Q: What is the target?

A: A response regulator, possibly just one domain of it, from an unclassified Pararhizobium. The binder is a nanobody, numbered sequentially along its chain rather than by an antibody scheme.

Q: The target sequence is MSALNTPATFQSVLVLEDNFLIALEAEYILTSLGVETVHIASTIDEAMVIVDQHGLDFALLDVQLGNDNSFAFAALLKERGIPFGFCSGYGDGVSAPAALGNVPKISKPFDQQSFANALESIRDGA

The starting nanobody is DVQLQESGGGSVQAGGSLTLSCTASGLIVSKHSMGWYRQAPGKERELIATITSEGDAFYKDSVQGRFIITRDNTGDNTKSTVTLQMNRLKPEDTAVYYCNTLGSSARGGTWGQGTRVTVSS

Co-folded model of the target and the binder:
């Protein structure tokens, strides 16, 4: 079955990241890869508002948000059928819990190929 | 529609424990992931703990290791009991606590009355 014009485009993406410069880097990379709208949230509370207000094709979740983690929020995304991937920083050694599925993981500092691979993975596994 | 009723709140000294209960009823409610939320005065409702239909639990860091979410899958598919055991309570845990399915909007969906927890220093 032909998948004309839709699986290749991500229209609306959430980036959950509390460091402003890192969030801008992710936005730049995602926009360069063809994402039309990138929503940035620095907290789970902001992300919840965005999820309720917008249709999201994908969410990139920082594993650590200051003194918080994103796993409970990821479970919410899974329940709502929103695909997601994790990004993680130096030395955390985080394995995604099996209950959250086989999702893309991106190490910080970011590299454009890692994002491209993660988006491809979401597109192929959706 | 899912009907939600929270109970078990009260006043406790810091360091104390409380157990909250949530009765959820509705068509196939046992198949949905459930969460506990809390709303402190003047703050937005925040998600603090989740449990999948398979029983896997995830927690906000501020409650990890102190709170335990569990669910009872021994009913029919139209009822689910979800429990939040809260240990080593702190004044910052003071809030009204709510349960819901994770599919419900945090700001606009159907919610129960909540159960108030007050932790004194």
């Amino acid at each position: 079955m032909s998948a004309l014009n839709t699986p290749a485009t991500f229209q609306s993406v959430l980036v959950l990241e509390d460091n402003f410069l890192i969030a801008l880097e992710a936005e730049y990379i995602l926009t360069s890869l063809g994402v039309e709208t990138v929503h940035i949230a620095s907290t789970i509370d902001e992300a919840m508002v965005i999820v309720d207000q917008h249709g999201l094709d994908f969410a990139l979740l920082d594993v650590q948000l200051g003194n918080d983690n994103s796993f409970a929020f990821a479970a919410l995304l899974k329940e709502r059928g929103i695909p997601f991937g994790f990004c993680s920083g130096y030395g955390d050694g985080v394995s995604a819990p099996a209950a959250l599925g086989n999702v893309p993981k991106i190490s910080k500092p970011f590299d454009q190929q890692s994002f491209a691979n993660a988006l491809e993975s979401i597109r192929d596994g959706a | 529609d899912v009907q939600l009723q929270e109970s078990g709140g009260g006043s406790v000294q810091a360091g104390g424990s409380l157990t909250l209960s949530c009765t959820a009823s509705g068509l196939i409610v046992s198949k949905h992931s459930m969460g506990w939320y809390r709303q402190a005065p003047g703050k937005e409702r925040e998600l603090i703990a989740t449990i999948t239909s398979e029983g896997d639990a995830f927690y906000k860091d501020s409650v990890q290791g102190r709170f335990i979410i569990t669910r009872d899958n021994t009913g029919d598919n139209t009822k689910s009991t979800v429990t939040l055991q809260m240990n080593r309570l702190k004044p910052e845990d003071t809030a009204v606590y709510y349960c819901n399915t994770l599919g419900s909007s945090a700001r606009g969906g159907t919610w129960g009355q909540g159960t108030r927890v007050t932790v004194s220093s």

Where do they meet?

A: Mainly on a helical surface that includes target A72, A75, L76, E79 and R80, with loop residues D68, N69 and P97 alongside. Every structure and outcome here is a computed prediction, not a laboratory measurement.

Q: The starting design is our reference. What does Y59I/S105R, in CDR2 and CDR3, do?

A: The modelled interface deteriorates sharply. In the reference, Y59 makes a backbone hydrogen bond to target N69, and S105 grazes target D52 and R80. The variant has no reliable pose, so its contacts are unknown and neither change can be singled out.

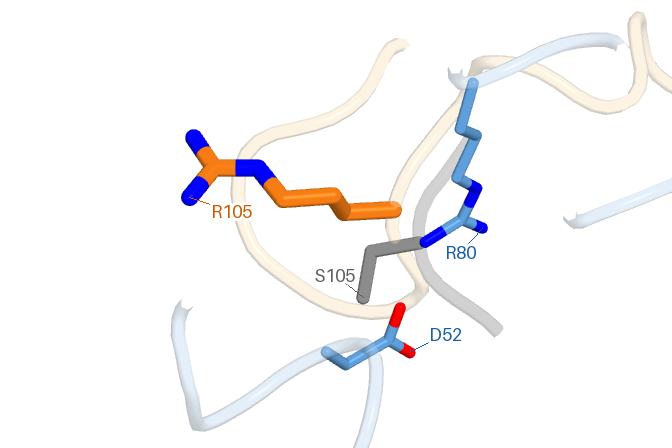
S105R near target D52 and R80, with the old side chain gray, the new one orange and target residues blue. Each close-up shows one of several predicted models, with close polar atoms joined by dashes; a bond that most other predictions lack is treated as absent in the text.

Q: What about D56E/F58I, both in CDR2?

A: It is predicted to impair binding severely. D56 rests against target A99, while F58 lies against target F71, A72, A75, P97, A99 and L100. No dependable pose emerges. Isoleucine plausibly cannot cover this nonpolar patch as a broad ring does, though the longer acid at 56 may contribute.

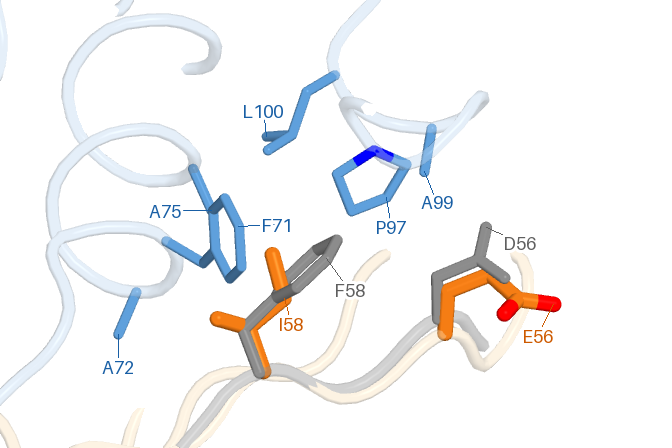
D56E/F58I laid onto the reference pose, with target F71, A72, A75, P97, A99 and L100.

Q: And G103L/S104W/R107F in CDR3?

A: The modelled interface deteriorates greatly. S104 has a backbone hydrogen bond to target R80; G103 only brushes target E79 and R80, and R107 target D52 and Q53. Three large hydrophobic side chains may suit this polar edge poorly, but the variant cannot be placed with confidence.

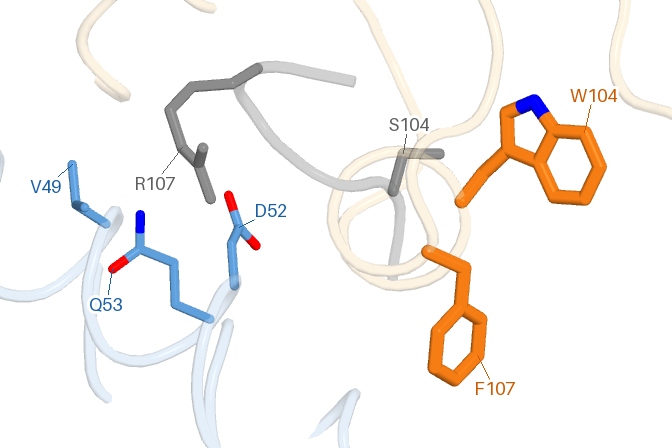
S104W and R107F laid onto the reference pose, with target V49, D52 and Q53.

Q: How does Y59I/L102F/S105N fare?

A: A large loss of binding is predicted. Besides altering 59 and 105, it replaces CDR3's L102, which sits against target A75, L76 and E79 and hydrogen-bonds through its backbone to target R80. The pose becomes uncertain. Y59I is shared with the first trial, making it a suspect, but it is never tested alone.

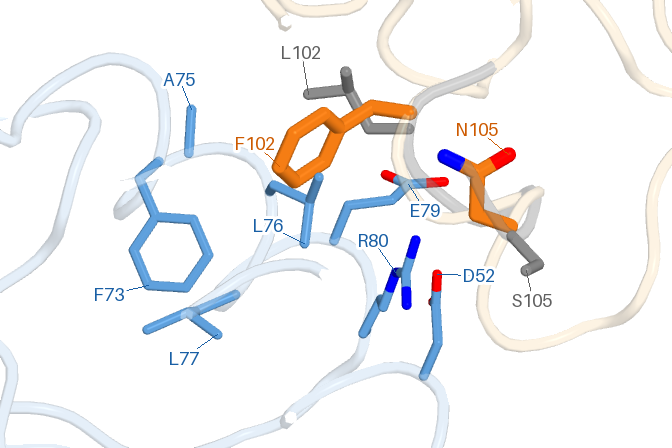
L102F and S105N laid onto the reference pose, with target D52, F73, A75, L76, E79 and R80.

Q: What happens with S33R/L102D, in CDR1 and CDR3?

A: The modelled interface deteriorates badly. S33 touches and hydrogen-bonds to target E79. Arginine could in principle pair with that acid, but no trustworthy pose shows it. Aspartate at 102 puts a charge where leucine meets nonpolar target A75 and L76, which is probably costly.

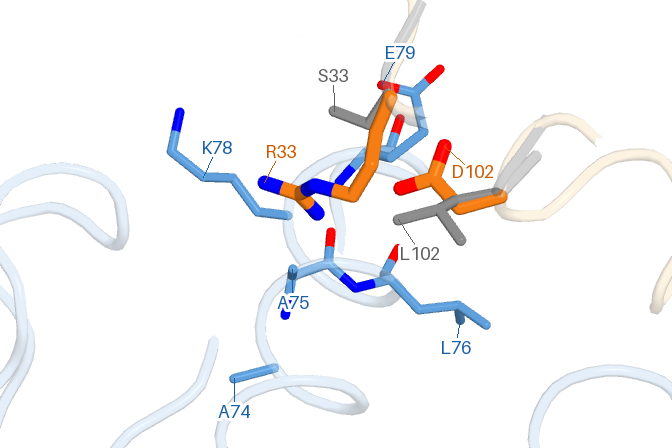
S33R/L102D laid onto the reference pose, with target A75, L76, K78 and E79.

Q: And S53T/S104R, in CDR2 and CDR3?

A: This pair is predicted to improve binding, and it becomes the reference. Neither serine nor threonine at 53 makes steady contact. R104 only grazes target R80, losing serine's backbone hydrogen bond, and binder H32 loses its hydrogen bond to target E79. The contacts do not explain the gain.

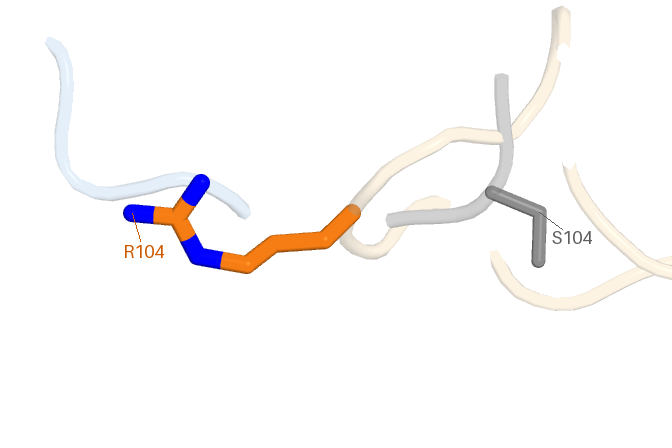
S104R, with the earlier binder laid onto the new pose and no target residue close enough to draw.

Q: What does D56N/S105F do?

A: The modelled interface deteriorates steeply. D56, against target A99, loses its charge, and S105, just reaching target R80, becomes a bulky ring. That ring might crowd the edge of the site, but without a credible pose the cause stays open.

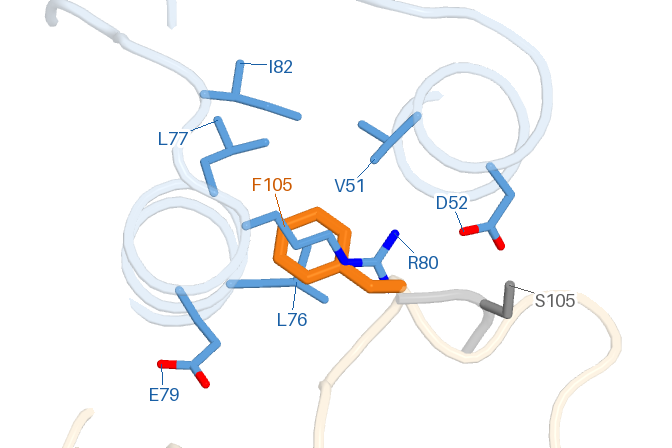
S105F laid onto the reference pose, with target D52, L76, E79 and R80 among its neighbours.

Q: What of T50L/L102D, in CDR2 and CDR3?

A: It is predicted to impair binding greatly. T50 contacts target A72, whereas L50 meets target A75 and L76. D102 keeps the backbone hydrogen bond to target R80 but gives up leucine's packing against A75, L76 and E79, and binder S33 loses its hydrogen bond to E79. The new leucine seems not to make up for the lost one.

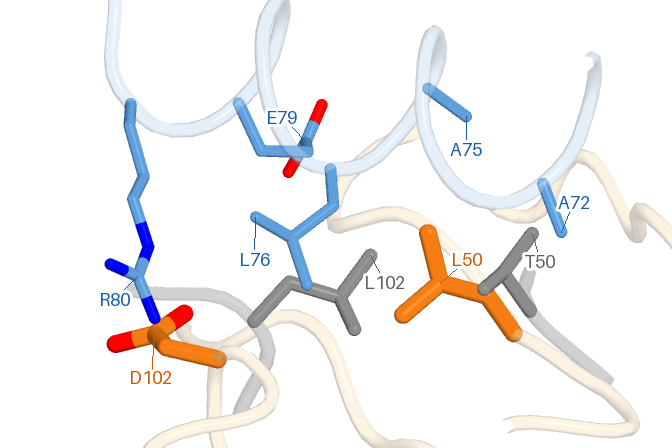
T50L/L102D with target A72, A75, L76, E79 and R80.

Q: How about S33M/L102F/G108Y, in CDR1 and CDR3?

A: The modelled interface improves, making this the new reference. The pose shifts. M33 trades serine's hydrogen bond to target E79 for packing against A75, L76 and E79. F102 gives up the backbone bond to target R80 and settles against I44, M48, A72, F73 and L76. Position 108 has no steady contact before or after. Binder T53 now touches and hydrogen-bonds to target E79, while framework L47 leaves target A72, and D61 loses both a backbone bond and a like-charge approach to target D68.

Q: How does that square with the earlier L102F trial?

A: Its companions and background differ. Methionine and phenylalanine plausibly cover the nonpolar helical face better together, but neither is isolated, so the credit belongs to the combination.

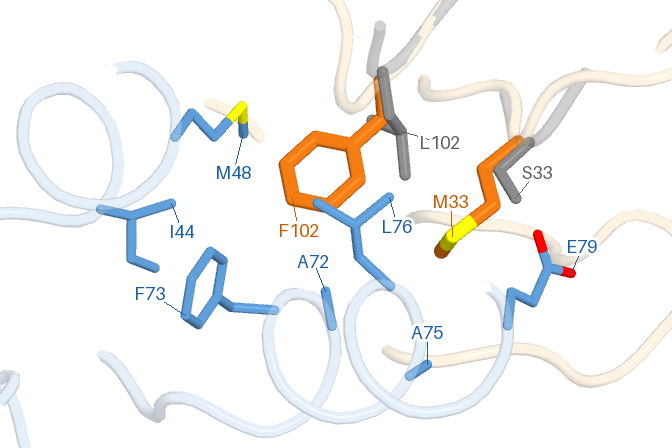
S33M and L102F, with the earlier binder laid onto the new pose, beside target I44, M48, A72, F73, A75, L76 and E79.

Q: What comes of T53A/Y59L/G103A?

A: It is predicted to impair binding. A53 loses all of threonine's contacts with target E79, L59 merely skims target N69 instead of bonding to it, and A103 lacks glycine's faint contacts with target M48, L76 and R80. Binder F102 also slips off target I44 and A72, and M33 stops packing against E79. New hydrogen bonds from binder H32 and M33 to E79, and from D61 to target D68, apparently do not compensate.

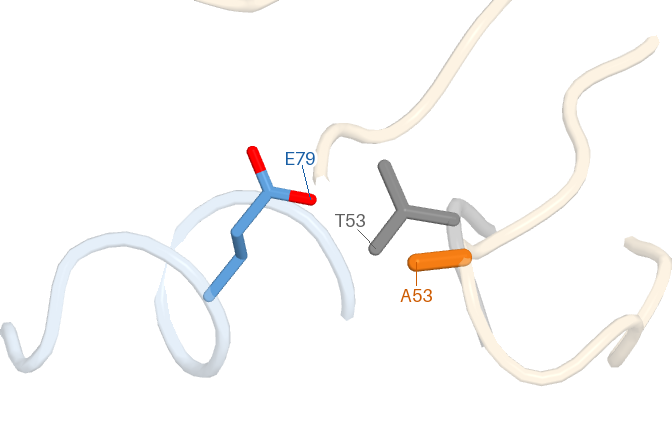
T53A beside target E79.

Q: And E54V/D56N/Y59G, all in CDR2?

A: Here the modelled interface deteriorates heavily. Position 54 still grazes target E79, and 56 still rests against target A99. But G59 loses the backbone hydrogen bond to target N69, and framework K60 loses its salt bridge to target D68. Glycine's flexibility may loosen this stretch, suggesting that a side chain can matter even when the backbone makes the bond.

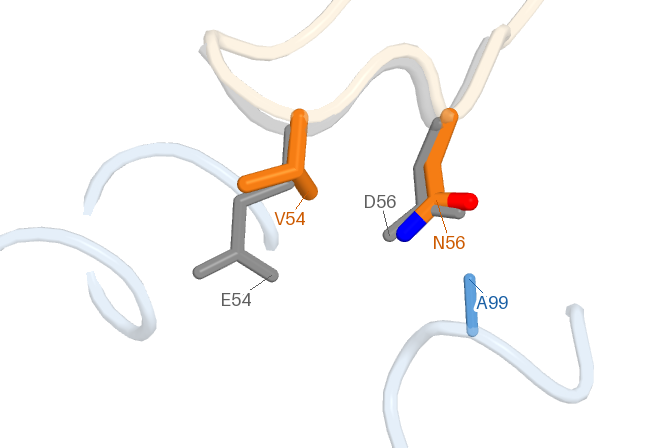
E54V and D56N, with target A99.

Q: What is the result of T50L/F102L?

A: A severe drop in binding is predicted. T50 contacts target A72, and F102 spans the patch from target I44 and M48 to L76. The variant finds no convincing pose. Leucine at 102 may now be too small, though T50L appears in both this loss and an earlier one.

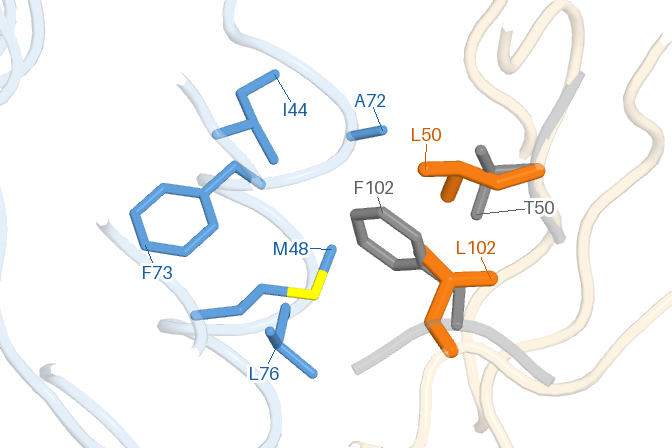
T50L/F102L laid onto the reference pose, with target I44, M48, A72, F73 and L76.

Q: What does T52V/F58I/G103M do?

A: The modelled interface deteriorates markedly, leaving no reliable pose. Binder T52, in CDR2, lightly touches target A75 and E79, and G103 lightly touches target M48, L76 and R80. F58 has much more to lose, against target F71, A72, A75, P97 and L100, so its ring is again a likely factor.

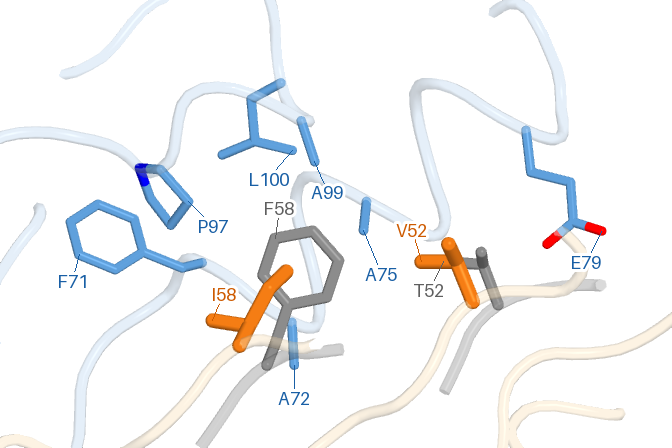
T52V and F58I with target F71, A72, A75, E79, P97, A99 and L100.

Q: And T52K/E54R/S105H?

A: It is predicted to impair binding drastically. Binder T52 and E54 both skim target E79, and S105 skims target D52. Placing basic residues near these acids looks attractive on paper, yet no dependable pose results. Such slight contacts do not explain the size of the loss.

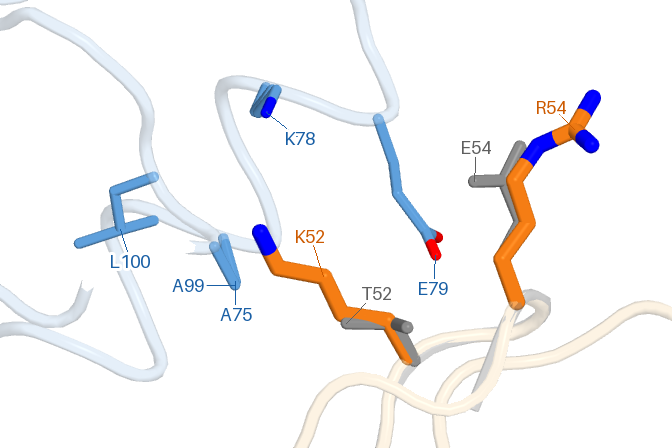
T52K and E54R laid onto the reference pose, with target A75, K78, E79, A99 and L100.

Q: How does I28D/M33E, in CDR1, turn out?

A: The modelled interface deteriorates sharply, and the pose shifts. Position 28 has no steady contact either way. E33 loses methionine's contacts with target A75, L76 and E79, and binder T53 stops packing against E79. An acid is probably ill suited to a nonpolar surface bordered by another acid.

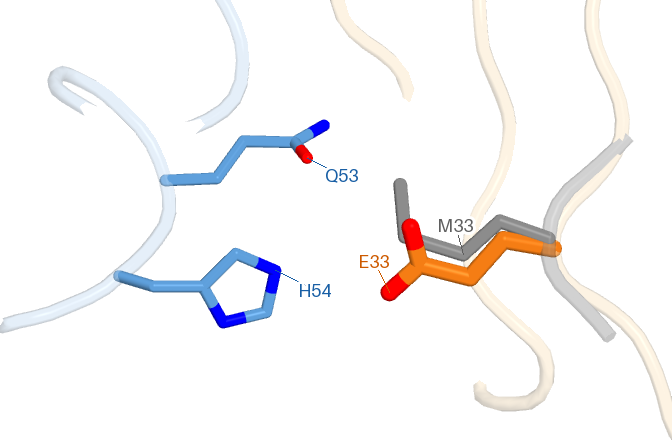
M33E, with the earlier binder laid onto the new pose, near target Q53 and H54.

Q: What about M33D/F102L?

A: Binding is predicted to suffer greatly, and the pose is uncertain. The changes replace both side chains that lie against target L76. Aspartate may be repelled by target E79, and leucine offers less surface than phenylalanine toward target I44, M48 and F73.

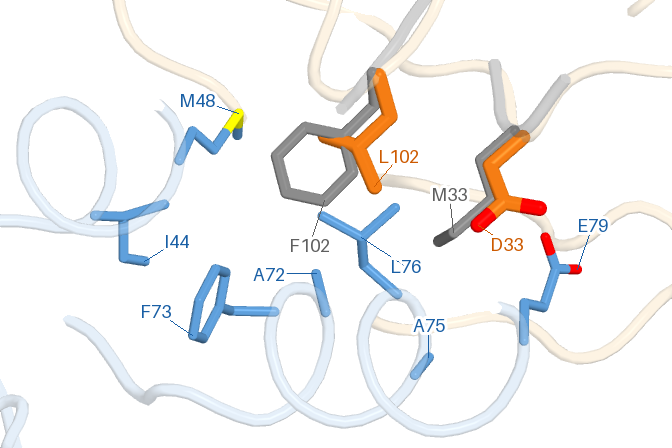
M33D/F102L laid onto the reference pose, with target I44, M48, A72, F73, A75, L76 and E79.

Q: Which design is best overall?

A: The one carrying S33M/S53T/L102F/S104R/G108Y. Its modelled interface improves greatly on the start, though the prediction is only moderately confident. Its sequence is DVQLQESGGGSVQAGGSLTLSCTASGLIVSKHMMGWYRQAPGKERELIATITTEGDAFYKDSVQGRFIITRDNTGDNTKSTVTLQMNRLKPEDTAVYYCNTFGRSARYGTWGQGTRVTVSS

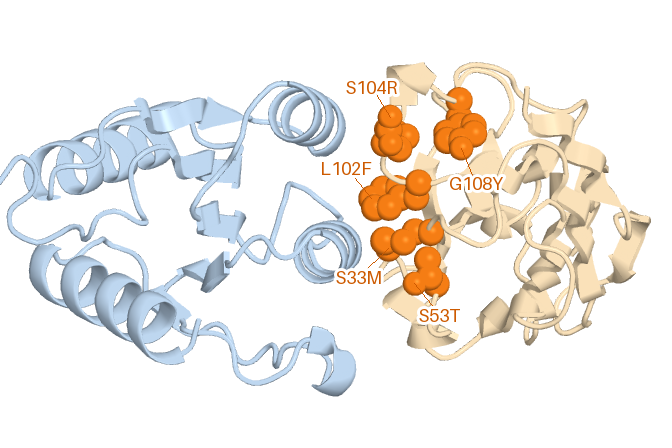
The whole final complex, with the target pale blue, the binder pale orange and side chains that differ from the start as orange spheres.

Q: So what does this target want from a binder?

A: The predictions favor nonpolar coverage with polar anchors at its edges. Binder F58 supplies a ring for target F71, A72, A75, P97 and L100, and F102 another for target I44, M48, A72, F73 and L76. M33 adds a flexible hydrophobic chain over target A75 and L76, while the smaller T50 and D56 meet target A72 and A99. As anchors, binder T53 hydrogen-bonds to target E79, Y59 and D61 hydrogen-bond to target N69, and K60 pairs with target D68.

The predictions disfavor charge at binder 33, aspartate at 102, shrinking either ring, leucine at 50, replacing Y59 or D56, and enlarging 103 or 105. Because every trial combines changes, these are patterns rather than isolated effects.